Engineer: The site on the bacterial addiction module toxin RelE is mostly helical and mixes nonpolar side chains with charged ones, many of them lysines. How does a binder cover the greasy parts without leaving buried charges unpaired?

Target sequence: MSFNIERTDKFSKSLKKLAKKYKNIKKDYQYLLEILNDKNHNAIQVTENIYKIRLQNSSNPKGKSSGFRVIYFFKTKADTLYLLDIFSKNEIDNVKAHKLIEMAKSCR

Starting minibinder: NKFEVKFSKDSLDAMRQLIDDEEIEDIKEMIQNAGGKDEKVIKEIKKFLKGRAKKKPGLSKKERKKLNDKVDDVILEIQIIMIEMRNQ

This is the structural model for those sequences.
Amino acid sequence: MSFNIERTDKFSKSLKKLAKKYKNIKKDYQYLLEILNDKNHNAIQVTENIYKIRLQNSSNPKGKSSGFRVIYFFKTKADTLYLLDIFSKNEIDNVKAHKLIEMAKSCR
Amino acid sequence: NKFEVKFSKDSLDAMRQLIDDEEIEDIKEMIQNAGGKDEKVIKEIKKFLKGRAKKKPGLSKKERKKLNDKVDDVILEIQIIMIEMRNQ
């Protein structure tokens, strides 16, 4: 069973920012794609069809609670997972549900 | 279906400062033909874009550094795209 994974412009911008600070980000992104292809991965539902998962931060392996948070929208009818945003726990965030829903609507 | 090479808006904007749309399509074809496995293609594209940024006239030292940083961001996205191609 397969589905497409697409990056939004917001995700791409956030990933570039993290890459300036975390030099192993490409390895972590590769692992993210492996996790997302596993249907049994642990994800927390934020709202309808929008999910949050934790991703290891191999640039900071000693941090017990450190890591990245990845937000995605899974559009069932299109069989497509849209990567909405990524951030490290050290950088906050309080991503508002309203903003995530707005981003998901643009993933037509 | 076939994997489609898509650049973010920021990468397209940066490339359009250096090359035309036909050259952007050539880069997409180079990436597509590499199939996610040829780091040599990344080095060739980097050399090409960095060379264009170095030769672009009318830039202050600060503006040229900013443009070079944007080229580095494009190369990162190409590496990300190749990771995505391998995951297909």
């Amino acid at each position: 069973m397969s589905f497409n994974i697409e990056r939004t412009d917001k995700f791409s911008k956030s990933l570039k920012k993290l890459a300036k600070k975390y030099k192993n980000i490409k390895k972590d992104y590769q692992y993210l794609l492996e996790i997302l292809n596993d249907k049994n991965h642990n994800a927390i539902q934020v709202t309808e069809n929008i999910y949050k998962i934790r991703l290891q931060n191999s640039s900071n392996p000693k941090g017990k609670s450190s890591g990245f948070r990845v937000i995605y929208f899974f559009k069932t009818k299109a069989d497509t997972l849209y990567l909405l945003d990524i951030f490290s726990k050290n950088e906050i965030d309080n991503v508002k549900a309203h903003k995530l829903i707005e981003m998901a609507k643009s993933c037509r | 279906n076939k994997f489609e090479v898509k650049f973010s808006k920021d990468s397209l904007d940066a490339m359009r400062q250096l090359i035309d749309d036909e050259e952007i399509e050539d880069i997409k074809e180079m990436i597509q033909n590499a199939g996610g496995k040829d780091e040599k293609v990344i080095k060739e594209i980097k050399k090409f874009l960095k060379g264009r940024a170095k030769k672009k006239p009318g830039l202050s030292k600060k503006e040229r550094k900013k443009l070079n940083d944007k080229v580095d961001d494009v190369i990162l996205e190409i590496q990300i795209i190749m990771i995505e191609m391998r995951n297909q």

Analyst: All structures and outcomes here are computed, with no measurement behind them. The binder starts with helix 4 against the site, while its helix 1 reaches target Asp9, Lys13 and Lys16. Each trial is compared with the incumbent, the best design so far.

Engineer: What does D10N do in helix 1?

Analyst: Predicted affinity is lower. Binder Asp10 forms salt bridges with target Lys13 and Lys16, whereas asparagine only grazes them. The two side chains are similar in size, so the missing charge is the likely cause.

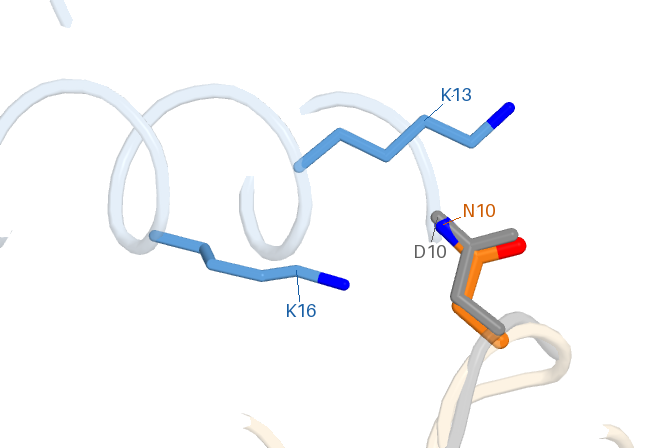
D10N beside target Lys13 and Lys16, with the old side chain gray, the new one orange and target residues blue. Dashes in these pictures mark polar contacts in a single prediction; a bond that most other predictions lack is treated as absent in the text.

Engineer: And I81W, in helix 4?

Analyst: It ranks worse. Either side chain only brushes target Arg7. Binder Asp73 gains a salt bridge to target Lys20, but helix 1 loses its bridges to target Lys13 and Lys16 and its backbone hydrogen bond to target Asp9. The bulky ring may shift how the helices sit.

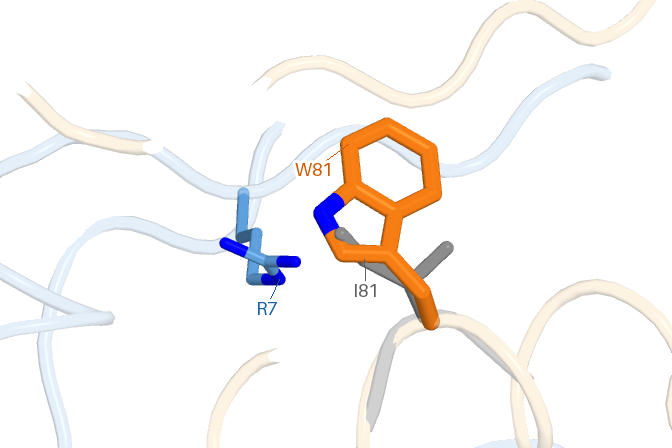
I81W with target Arg7.

Engineer: What about Q17L, in helix 1?

Analyst: This ranks higher and becomes the incumbent. Neither residue keeps a contact with the target, so the interface offers no explanation. Leucine might stabilize the binder's own fold.

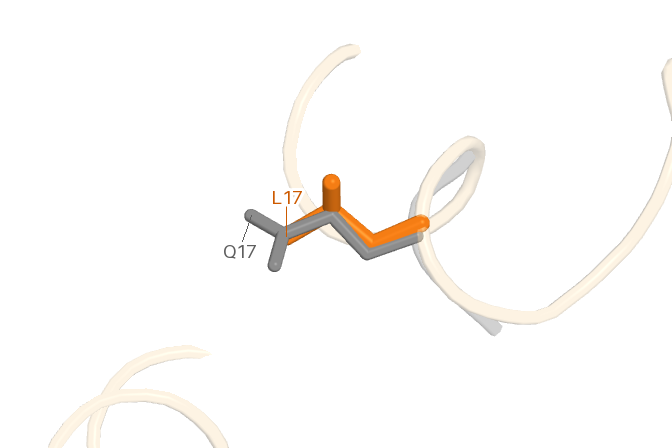
Q17L, with no target residue near enough to draw.

Engineer: How does I81D fare?

Analyst: It is expected to be a far weaker binder. Aspartate turns a glancing contact with target Arg7 into a salt bridge, but binder Glu77 loses its bridge to that arginine and binder Glu84 stops packing against it. The backbone bond to target Asp9 also goes. As with tryptophan, replacing isoleucine seems to unsettle contacts elsewhere.

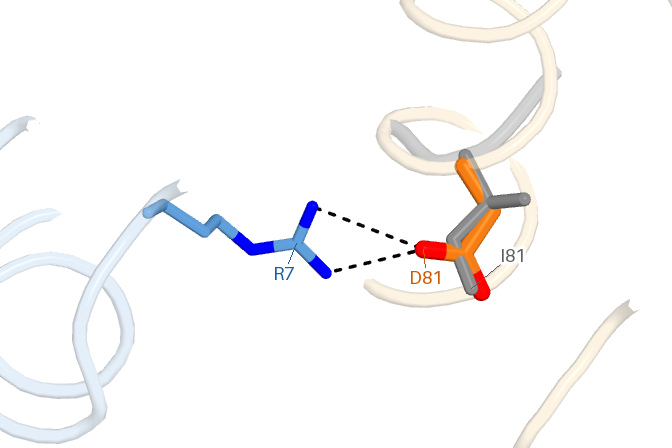
I81D with target Arg7.

Engineer: What happens with I80K, in helix 4?

Analyst: Predicted affinity is far lower. Binder Ile80 nestles against target Arg7, Leu15 and Tyr29, and with lysine the binder cannot be placed reliably. A positive charge is probably costly in a largely nonpolar spot beside an arginine.

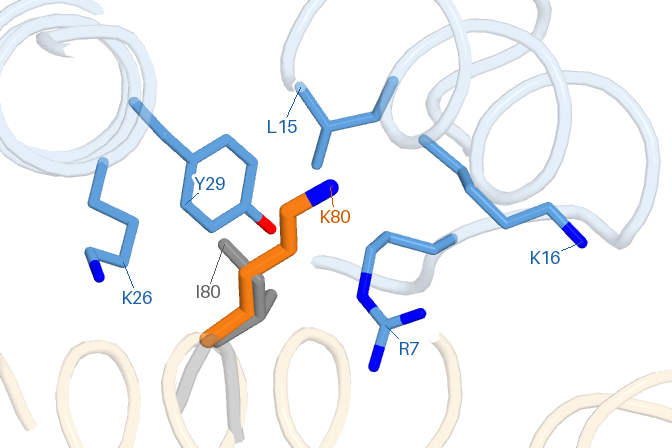
I80K overlaid on the earlier design's pose, with target Arg7, Leu15, Lys16, Lys26 and Tyr29.

Engineer: And K9N, in helix 1?

Analyst: It ranks about the same, so lysine stays. Asparagine keeps the backbone hydrogen bond to target Asp9 and adds packing and another hydrogen bond there, while binder Asp10 settles against target Lys13. The extra contacts bring no evident benefit.

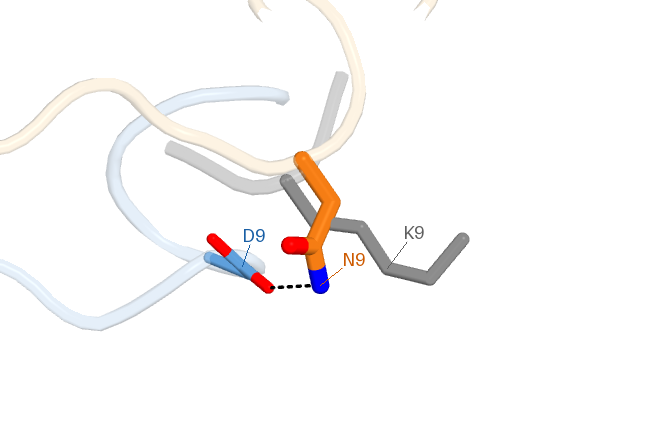
K9N with target Asp9.

Engineer: What does Q79W do in helix 4?

Analyst: Predicted affinity is essentially unchanged, and glutamine remains. Both side chains lie against target Lys26, and the larger ring finds no additional partner.

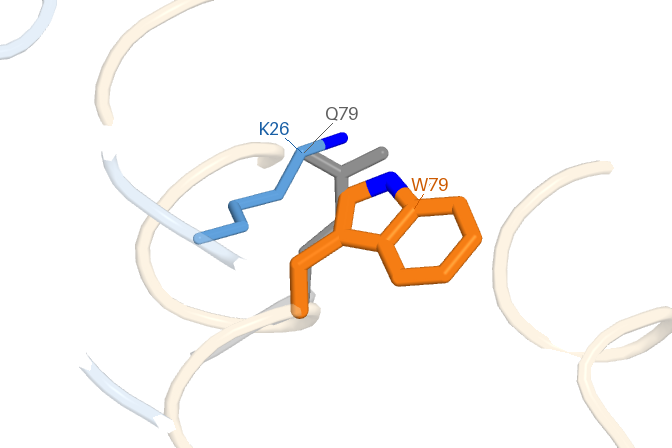
Q79W with target Lys26.

Engineer: How about I80S?

Analyst: That ranks far lower. Isoleucine's fit against target Arg7, Leu15 and Tyr29 gives way to an uncertain binding arrangement. Since small, neutral serine and long, charged lysine both fare badly, the shared problem is probably the loss of a well-fitting hydrophobic side chain.

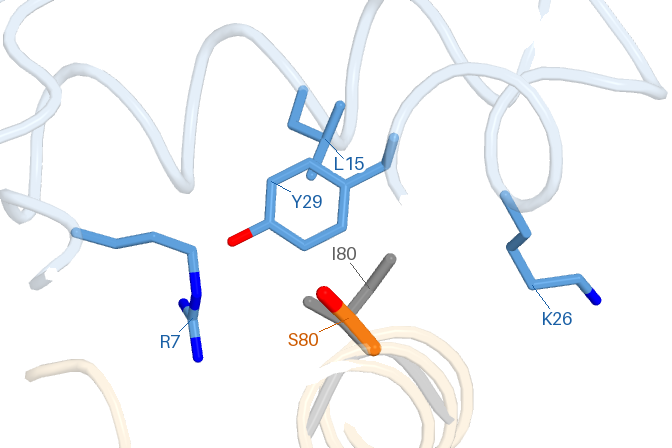
I80S overlaid on the earlier design's pose, with target Arg7, Leu15, Lys26 and Tyr29.

Engineer: What follows from E77N, in helix 4?

Analyst: A weaker binder is expected. Binder Glu77 pairs with target Arg7, which the shorter, neutral asparagine hardly reaches. The backbone bond to target Asp9 is lost too, and a new hydrogen bond from binder Arg86 to target Gln30 apparently cannot compensate.

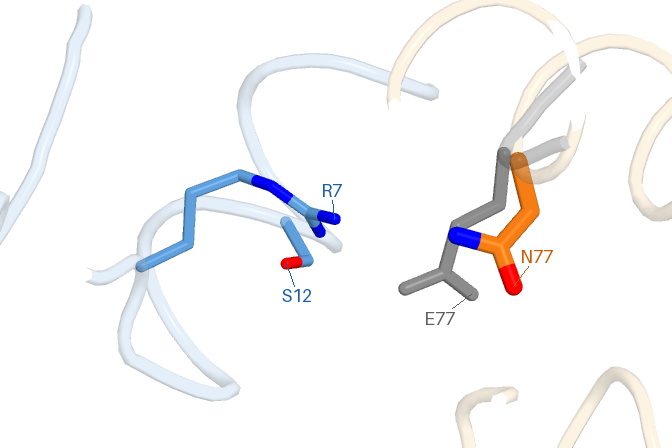
E77N with target Arg7 and Ser12.

Engineer: And D73Y, in the same helix?

Analyst: It ranks lower. Like aspartate, tyrosine rests against target Lys16, and it adds a hydrogen bond to the backbone of target Ser12. Binder Asp10 gains packing with target Lys13, but binder Leu76 loses touch with target Ala19. That nonpolar contact may be worth more than the additions.

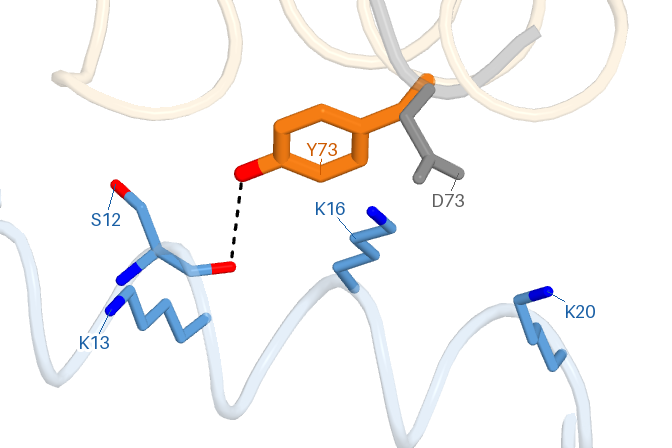
D73Y with target Ser12, Lys13, Lys16 and Lys20.

Engineer: What about the loop substitution D20S?

Analyst: Predicted affinity is higher, so it joins Q17L in the incumbent. Neither aspartate nor serine engages the target consistently, leaving the gain without a direct explanation. Serine may suit the loop's shape or local charge better.

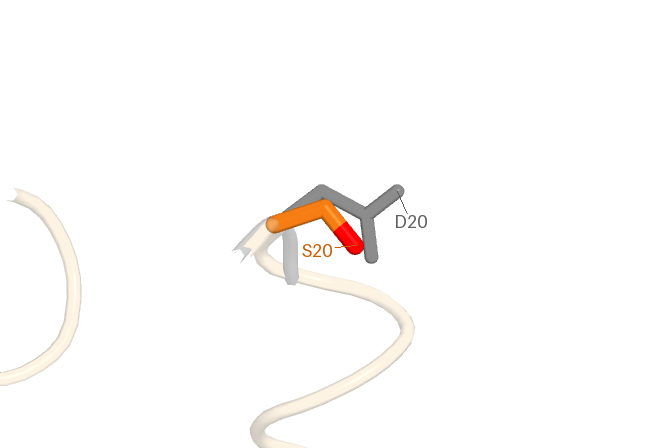
D20S, with no target residue near enough to draw.

Engineer: What does E77N do on this incumbent?

Analyst: Here it ranks far worse. Binder Glu77 now bridges both target Arg7 and Lys16, while asparagine merely skims the arginine. Binder Ser8 and Ser11 lose hydrogen bonds to target Lys16, and the backbone bond to target Asp9 goes, although binder Asp10 gains a bridge to target Lys16 and binder Arg86 bonds to target Gln30. Glutamate's wider role may explain the larger penalty.

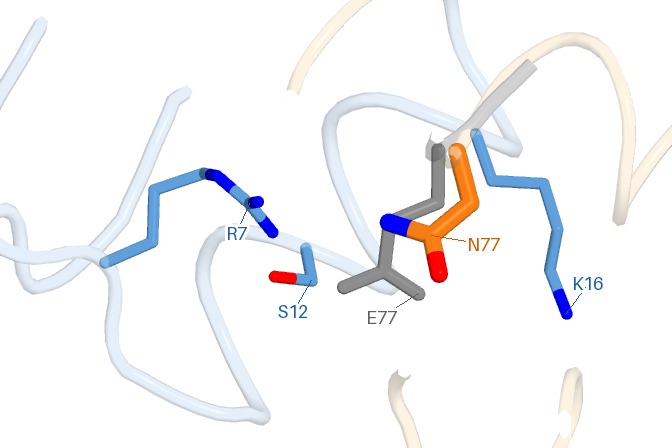
E77N with target Arg7, Ser12 and Lys16.

Engineer: How does R86K fare, near the end of helix 4?

Analyst: The ranking holds about level, and arginine stays. The substitution preserves the positive charge, and neither side chain has a lasting target contact.

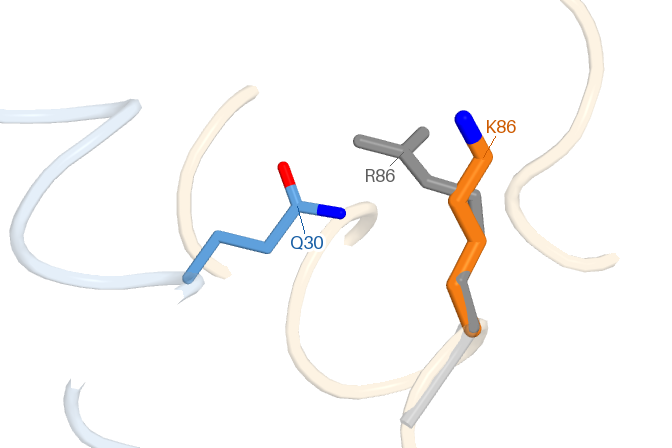
R86K with target Gln30.

Engineer: And R86H?

Analyst: This is expected to be a weaker binder. Histidine, like arginine, has no persistent target partner, so contacts do not account for it. Given that lysine is tolerated, a long, positive side chain may support the helix better.

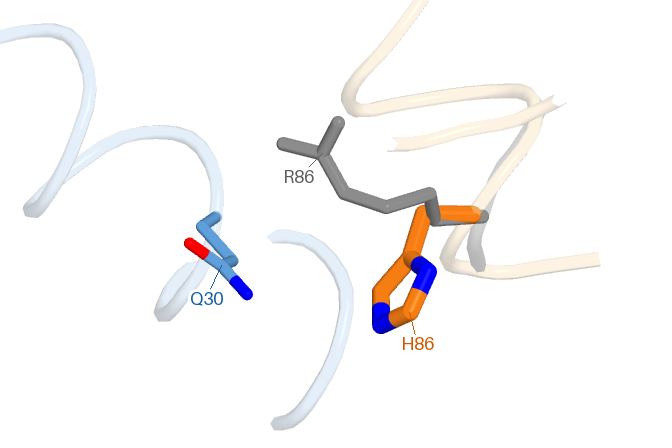
R86H with target Gln30.

Engineer: What does N1Q do at the binder's amino terminus?

Analyst: It ranks much the same and is not kept. One amide replaces another, and neither holds on to the target.

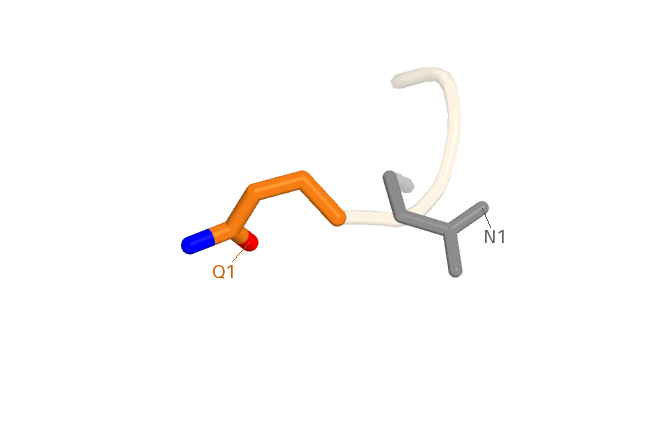
N1Q, with no target residue near enough to draw.

Engineer: What about L76F, in helix 4?

Analyst: It is expected to be a stronger binder and becomes the incumbent. Leucine lies against target Lys16, Ala19 and Lys26, and phenylalanine keeps these while also reaching target Leu15 and Ile25. The ring plausibly fills the nonpolar patch between the lysines more fully. Target Lys16 also changes partners, leaving binder Ser8, Ser11 and Glu77 for a salt bridge with binder Asp10.

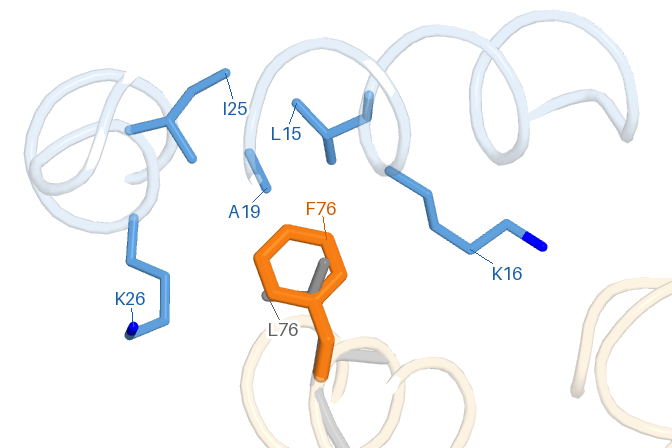
L76F with target Leu15, Lys16, Ala19, Ile25 and Lys26.

Engineer: And K6R, in a loop?

Analyst: Predicted affinity stays about level, so lysine remains. It lightly touches target Glu6 and Arg7, whereas arginine approaches target Arg108. The like charges carry no apparent penalty, perhaps because water screens them.

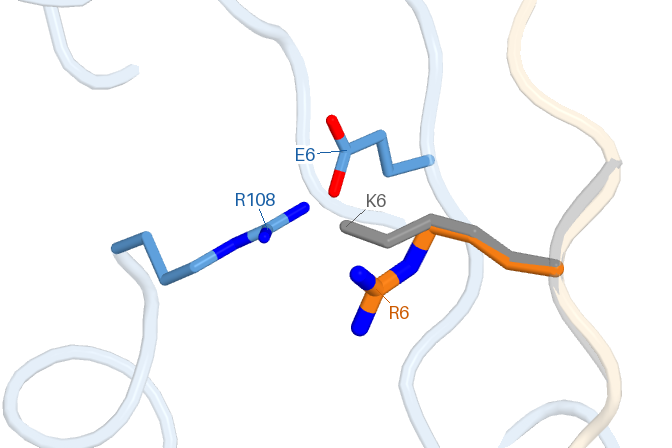
K6R with target Glu6 and Arg108.

Engineer: How does Q79E fare?

Analyst: It ranks alongside the incumbent and is not adopted. Glutamate retains glutamine's packing against target Lys26 and adds a salt bridge to it. The attraction may only repay the cost of stripping water from the charges.

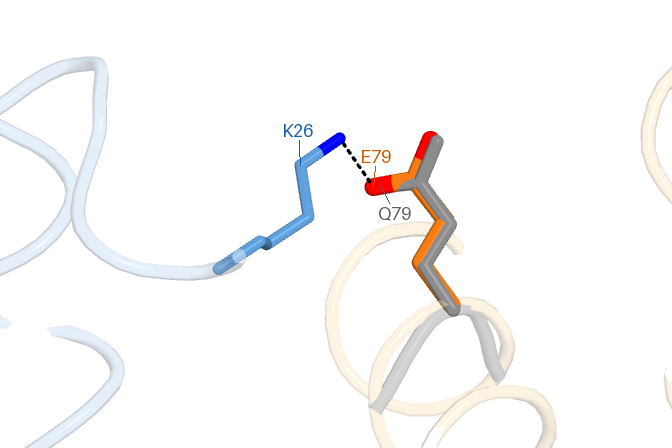
Q79E with target Lys26.

Engineer: What happens with K9Y?

Analyst: There is little change in predicted affinity, and lysine stays. Tyrosine adds packing against target Asp9 and preserves the backbone hydrogen bond. That bond survives with lysine, asparagine and tyrosine, which may explain the position's tolerance.

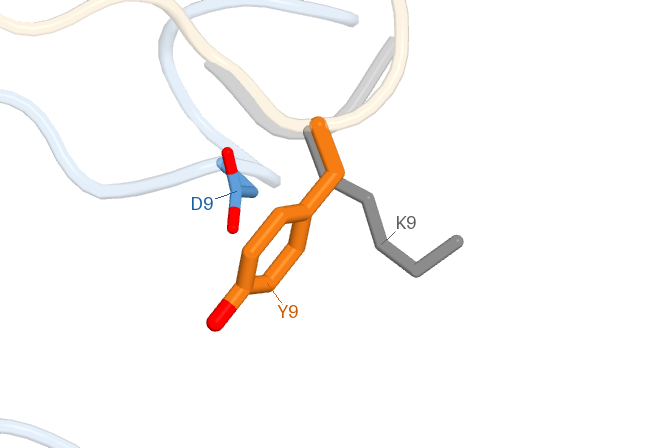
K9Y with target Asp9.

Engineer: Which design ranks highest overall?

Analyst: The one carrying Q17L, D20S and L76F. It ranks far better than the start, and its interface is predicted with confidence.

Final sequence: NKFEVKFSKDSLDAMRLLISDEEIEDIKEMIQNAGGKDEKVIKEIKKFLKGRAKKKPGLSKKERKKLNDKVDDVIFEIQIIMIEMRNQ

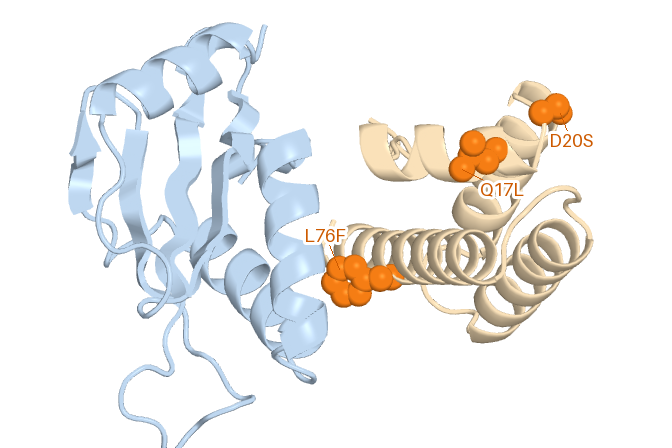
The final complex, with the target pale blue, the binder pale orange and the side chains changed by Q17L, D20S and L76F as orange spheres.

Engineer: So what does this target want from a binder?

Analyst: The predictions favor a hydrophobic center flanked by acidic side chains. At the center, binder Ile80 meets target Leu15 and Tyr29, and aromatic Phe76 on the same helix covers target Leu15, Ala19 and Ile25. Around them, binder Glu77 pairs with target Arg7, and binder Asp10 with target Lys13 and Lys16. Binder Asp73, preferred over tyrosine, bridges to target Lys20 in the final design. Binder Ile83, Glu84 and Asn87 extend the interface, though no trial tests them.

Away from the main contacts, the predictions favor Leu17, Ser20, Ile81 and arginine or lysine at 86 in the binder, while its positions 9 and 79 accept varied side chains. They argue against a polar or charged residue at 80, against neutralizing the acids at 10 and 77, and against adding a contact at the expense of those already in place.